Recognition of a WYL domain-containing protein by a nanobody

The target was a WYL domain-containing protein from Paenibacillus, represented by a sequence that may cover only one domain: MRMAMGQIIEIVYLDKAGKITQRKIEVLAIRDGRIRATCLTAGAPRVFLLSNILAWHPVRGQKYA

The binder was a nanobody (VHH), which began as: EVQLVESGGGLVQPGGSLTLSCAASGFSVSIHFMAWYRQAPGKKRELVAGINIMDLPVYDDSVKGRFTISRDNAKNSVYLQMNSLRAEDTAVYYCARLSFSPSNPARLVWGQGTLVTVSS

The site lay mainly on strands of the target, which supplied E10, V12, L14, I20, Q22 and the stretch from L54 to H57. Helical residues L50 to N52 and the loop residue I53 adjoined them. Both chains are numbered sequentially, without an antibody numbering scheme. All structures and binding outcomes described here were computed, and none was checked by experiment.

In the starting model, the binder's CDR2 lay against target L50 to I53 and W56, while its CDR3 covered the strands around target V12, Q22 and H57. Binder F33 in CDR1 met target L54, and framework residue L47 met target L14. This design served as the running best until a mutant displaced it.

The first mutant carried N52I, and the predicted call was far worse. The binder's N52, in CDR2, had formed hydrogen bonds to the backbone of target L50 and I53. Isoleucine rested against target L54 instead, and the neighbouring binder residues let go: I53 lost target W56, and M54 lost both target L50 and W56. A hydrocarbon side chain cannot replace the hydrogen bonds of an amide, and these bonds had probably helped to position the loop.

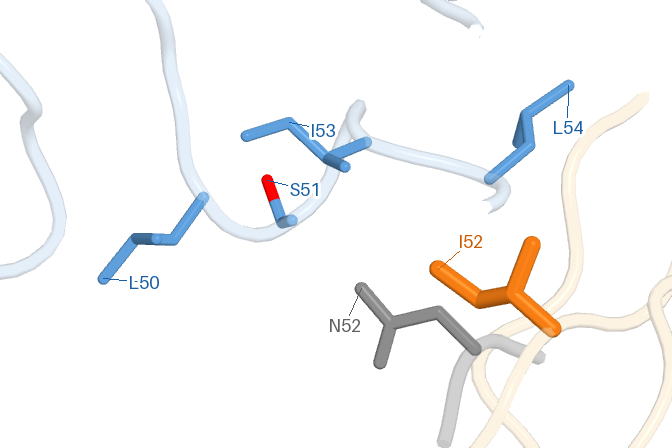
Binder N52I beside target L50, S51, I53 and L54, with the old side chain in gray, the new one in orange and the target residues in blue. Throughout, dashed lines are the polar contacts of just the one model drawn; only those that persist from model to model count as bonds in the text.

N52G with M54I left the modelled hold on the target looser than that of the running best. Glycine made no lasting contact, and isoleucine only grazed target L50 and I53, where methionine had lain against L50 and W56. Other CDR2 contacts also fell away, although binder F100 gained one with target I11. The missing hydrogen bonds were a plausible cause, but the effects of the two mutations could not be separated.

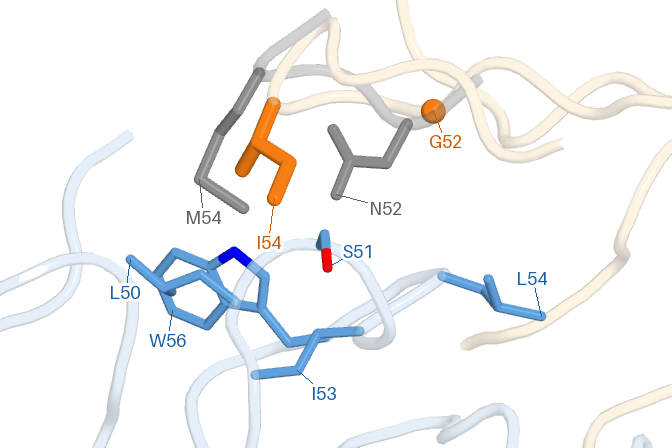
Binder N52G and M54I with target L50, S51, I53, L54 and W56.

The next mutant was F33Y, in CDR1. Relative to the running best, its predicted affinity was raised. Both rings lay against target L54, so the contacts did not explain the gain. Tyrosine keeps the aromatic surface and adds a hydroxyl, which may have suited a partly exposed position. F33Y was carried forward.

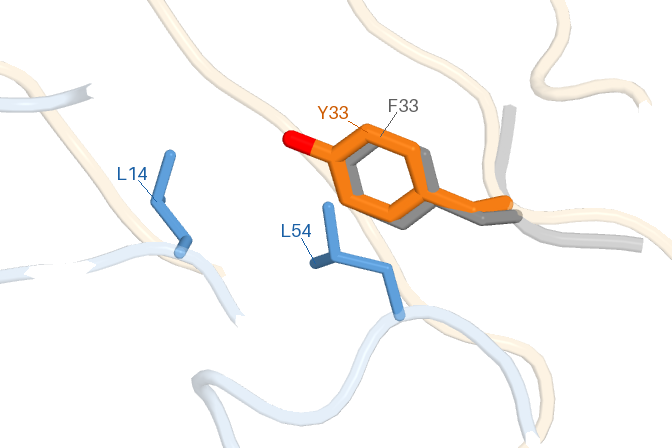
Binder F33Y beside target L14 and L54.

The computed binding call for N52P was a large loss. The mutant could not be placed reliably on the target, so no new contacts could be assigned. Proline has no side-chain amide to bond with the backbone of target L50 and I53, and its ring may also have distorted CDR2.

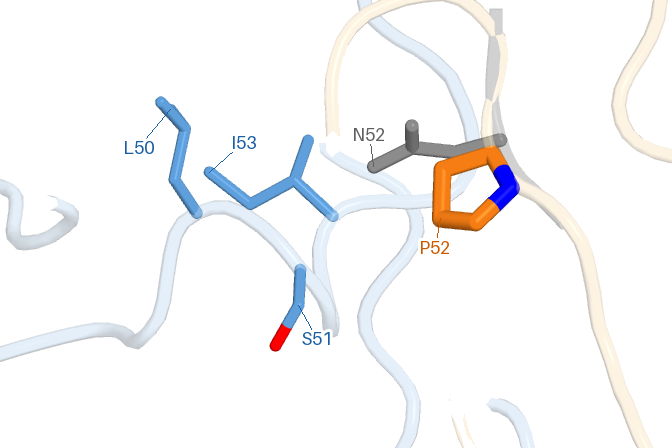
Binder N52P laid onto the earlier design's pose, with target L50, S51 and I53.

For S101N, in CDR3, the predicted call was no real difference. In the running best, serine only brushed target H57. Asparagine found no stable partner, and binder F100 lost its contact with target E10. Position 101 appeared to contribute little with either polar side chain, and serine was retained.

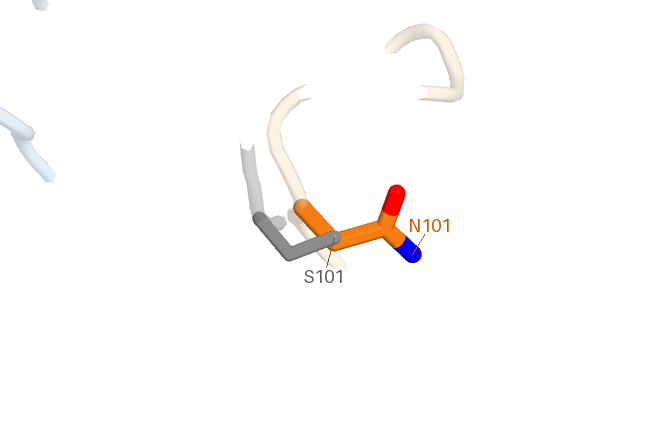
Binder S101N, with no target residue near enough to be drawn.

N52D with V58S left the expected hold far looser, and no dependable bound arrangement emerged. Aspartate has nearly the shape of asparagine, but its charged side chain cannot donate hydrogen bonds to backbone carbonyls. Serine, meanwhile, removed the nonpolar surface that binder V58 had presented to target L14 and S51. Either CDR2 mutation, or both, could have been responsible.

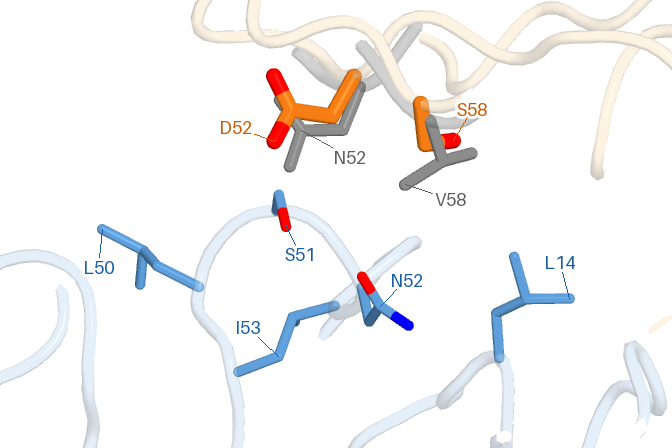
Binder N52D and V58S superimposed on the earlier design's pose, with target L14 and L50 to I53.

With Y33K, predicted affinity fell far below that of the running best. Tyrosine had covered target L54, whereas the lysine mutant gave no trustworthy model of the complex. A flexible, charged side chain is a poor substitute for a flat ring against leucine. Taken together, phenylalanine, tyrosine and lysine suggested that this position favored an aromatic residue.

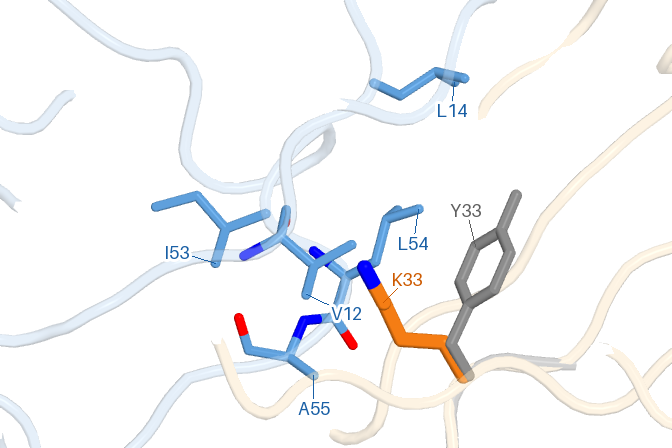
Binder Y33K laid onto the earlier design's pose, with target V12, L14, I53, L54 and A55.

The binding call for F100L with A106L, both in CDR3, was a large predicted loss. F100 had spanned target E10, V12, Q22, A55, W56 and H57, while A106 had touched target V12 and bonded through its backbone to Q22. The double mutant had no convincing placement. Loss of the broad ring, crowding by a larger residue at 106, or the two together might have accounted for this.

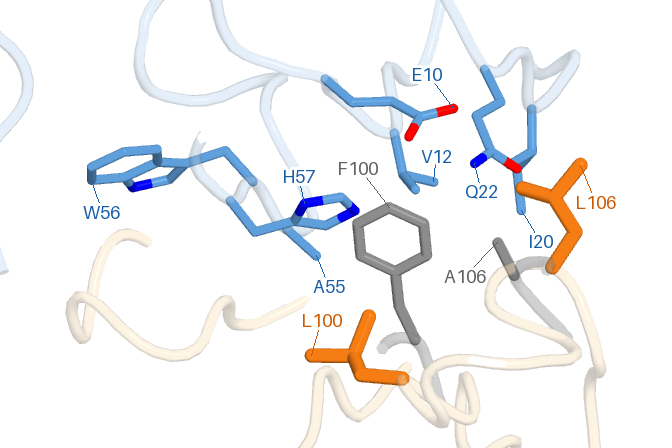
Binder F100L and A106L among target E10, V12, I20, Q22 and A55 to H57.

For M54L, the computed call was about the same as the running best. Leucine in CDR2 met target L50 and W56, just as methionine had. The two side chains are similar in size and both nonpolar, and this hydrophobic patch seemed to accept either. Methionine stayed in place.

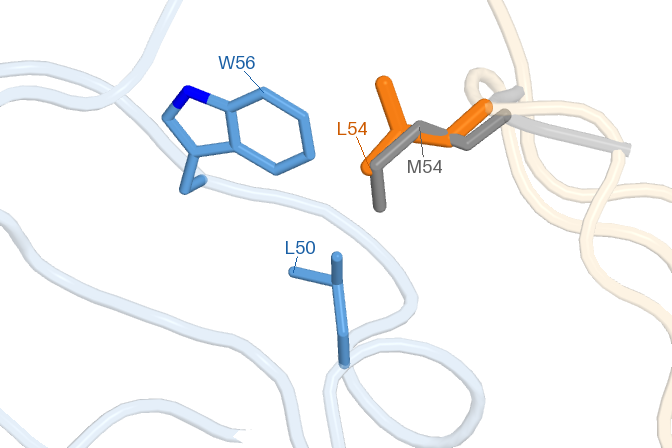
Binder M54L beside target L50 and W56.

P102M left the predicted hold essentially as it was. Proline in CDR3 had rested on target H57, and the longer methionine kept that contact while also reaching target R60. Contact with a flexible arginine at the margin of the site may have been worth little, and the mutation was not kept.

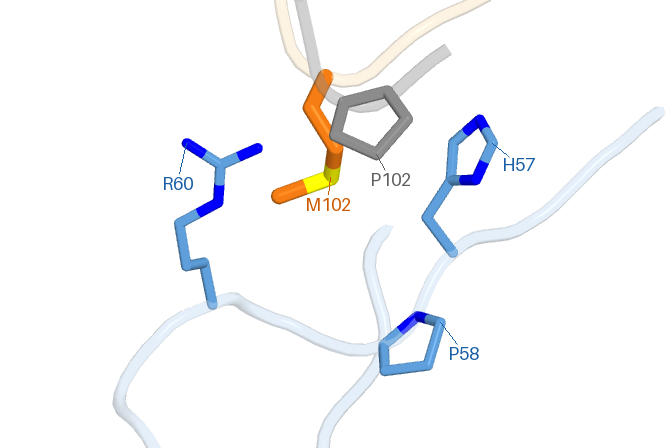
Binder P102M with target H57, P58 and R60.

Another mutant carried F100W, and its modelled affinity was raised relative to the running best. Tryptophan touched the same target residues as phenylalanine: E10, V12, Q22, A55, W56 and H57. With no new partner to explain the gain, a reasonable inference was that the larger ring system covered the same strand surface more fully. F100W joined F33Y in the running best.

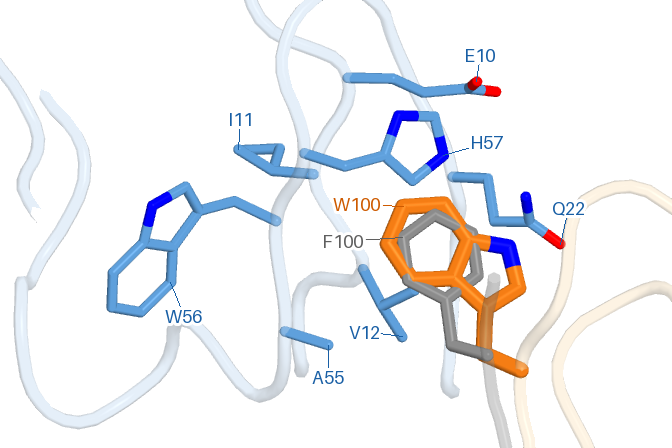
Binder F100W among target E10 to V12, Q22 and A55 to H57.

The predicted binding call for L108F was a loss. In the running best, this CDR3 leucine lay against target I20, and phenylalanine did likewise. However, binder A106 lost both its packing and its backbone hydrogen bond with target Q22, which now bonded to binder W100. The bulkier ring may have shifted the loop, at a cost that the new bond did not repay.

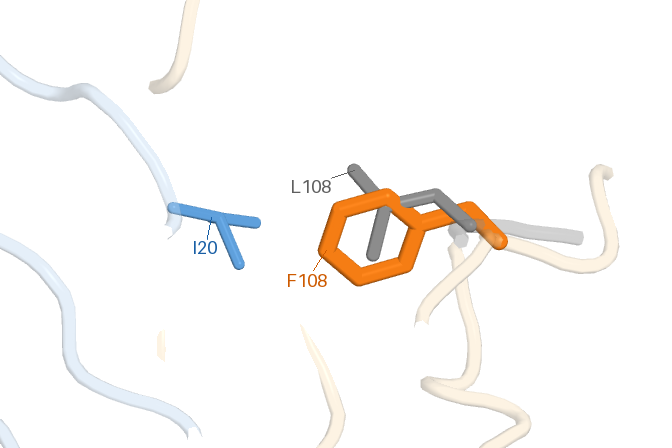
Binder L108F beside target I20.

For M54F with S103G, the computed call was better. In CDR2, phenylalanine kept methionine's contact with target L50 and exchanged target W56 for M3 and I53. In CDR3, where serine had lacked a steady partner, the backbone of G103 formed a hydrogen bond to target E10, and that of binder N104 formed one to target Q22. Binder I53 lost target W56, and W100 lost target Q22.

The ring may have fitted the nonpolar patch more fully, and glycine may have let CDR3 turn its backbone toward the target. Neither mutation was tested alone, so the gain belonged to the pair, and both were carried forward.

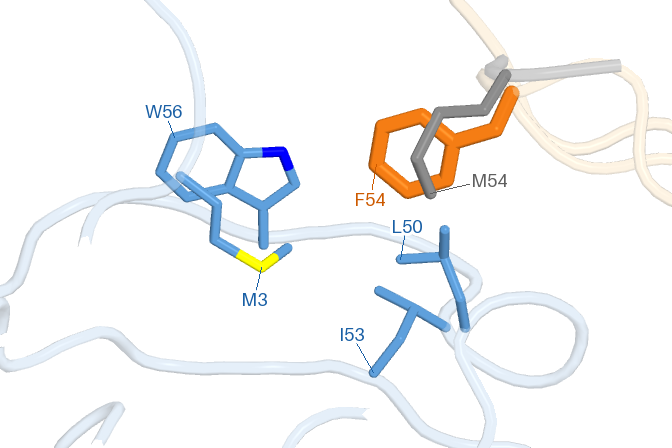
Binder M54F with target M3, L50, I53 and W56.

N52S left the modelled hold looser than that of the new running best. Asparagine had by then been bonding to the backbone of target L50, S51 and I53. Serine merely touched target S51, and binder V58 lost target L14. Although serine can donate a hydrogen bond, it was probably too short to do the work of the amide.

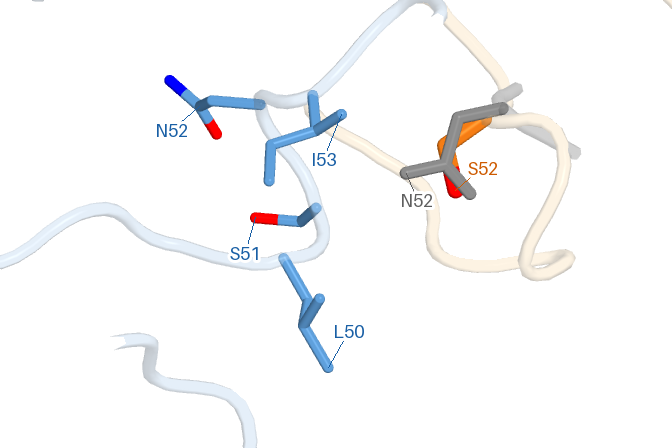
Binder N52S beside target L50, S51, N52 and I53.

In the L108V mutant, expected affinity was greatly lowered. Leucine had reached target I20, but with valine the position of the binder could not be established. Valine is shorter and branches next to the backbone, so it may have fallen short or altered the loop. Alongside L108F, this suggested that shape mattered here as well as hydrophobicity.

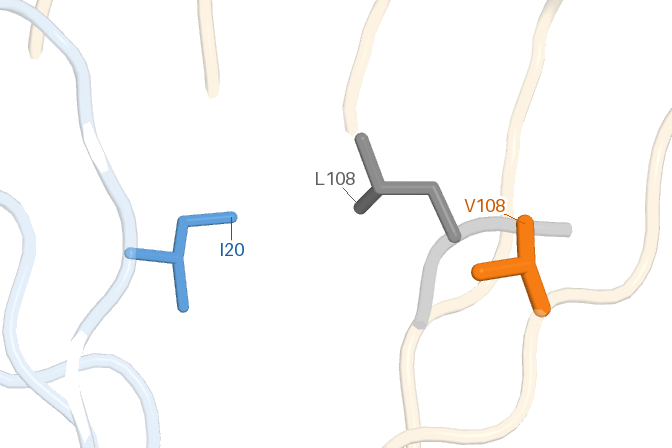
Binder L108V beside target I20.

The computed binding call for W100I was a loss. Tryptophan had covered target E10, V12, A55, W56 and H57, of which isoleucine kept only A55. Binder V58 also lost target L14, P102 lost target H57, and G103 lost its hydrogen bond to target E10. A compact aliphatic side chain apparently could neither span the strands nor support the surrounding contacts.

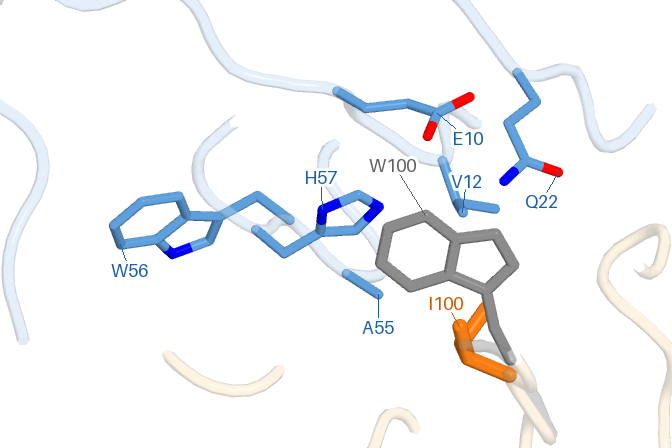
Binder W100I with target E10, V12, Q22 and A55 to H57.

For W100Y, the predicted call was no appreciable difference. Tyrosine preserved all of tryptophan's contacts and added a hydrogen bond to target E10. That bond may have compensated for the smaller ring, an option unavailable to phenylalanine. Tryptophan remained in the running best.

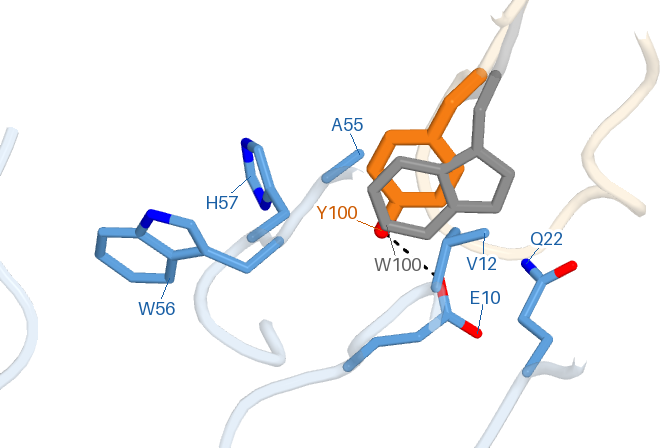
Binder W100Y among target E10, V12, Q22 and A55 to H57.

W100N left the predicted hold looser. Asparagine reached only target V12 and A55, giving up E10, W56 and H57, and the bond from binder G103 to target E10 disappeared again. Since a small polar residue and an aliphatic one had both fallen short, the likely common cause was the absence of a broad aromatic face.

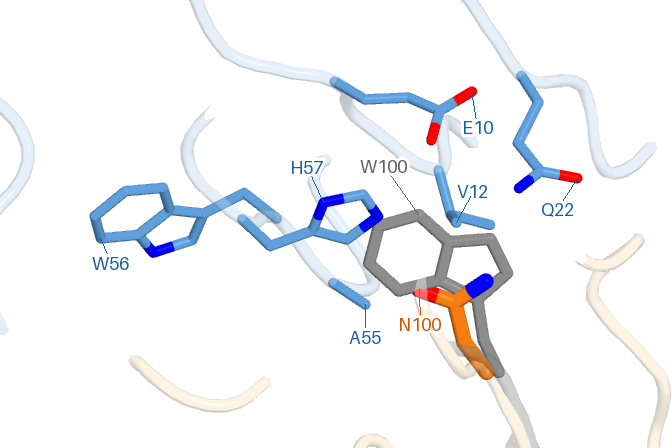
Binder W100N beside target E10, V12, Q22 and A55 to H57.

The best design overall carried F33Y, M54F, W100 in place of F100, and S103G. It was predicted to bind far better than the starting nanobody, and its interface was modelled with confidence. Its sequence was: EVQLVESGGGLVQPGGSLTLSCAASGFSVSIHYMAWYRQAPGKKRELVAGINIFDLPVYDDSVKGRFTISRDNAKNSVYLQMNSLRAEDTAVYYCARLSWSPGNPARLVWGQGTLVTVSS

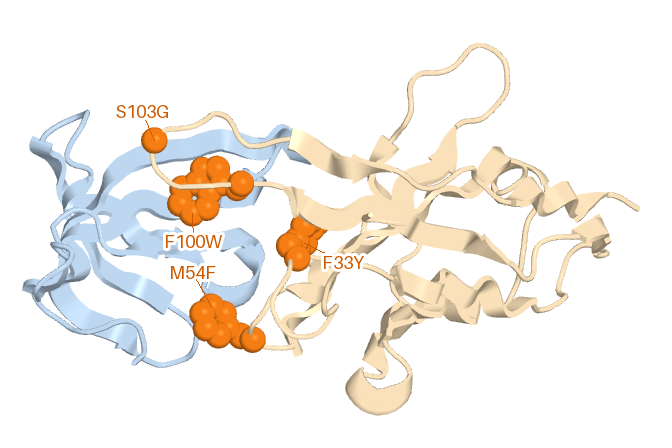
The whole final complex, with the target in pale blue, the binder in pale orange and the side chains that differ from the start as orange spheres.

The predictions favored a binder that combined hydrogen bonds to the target's backbone with aromatic cover of its strands. Asparagine at binder position 52 supplied the bonds, to target L50, S51 and I53, and every mutant that replaced it fared worse. Position 100 was best served by tryptophan or tyrosine, spread across target E10, V12 and A55 to H57. Tyrosine was preferred at position 33, against target L54, and leucine at position 108, against target I20.

Around these positions, the models accepted methionine or leucine at binder position 54, beside target L50, and preferred phenylalanine there when paired with glycine at 103, a combination that came with new backbone bonds from CDR3 to target E10 and Q22. Binder positions 101 and 102 were indifferent to the single substitution tried at each. The changes to avoid, on these predictions, were removal of the amide at 52, lysine at 33, a small or aliphatic residue at 100, and either a bulkier ring or a shorter branched side chain at 108.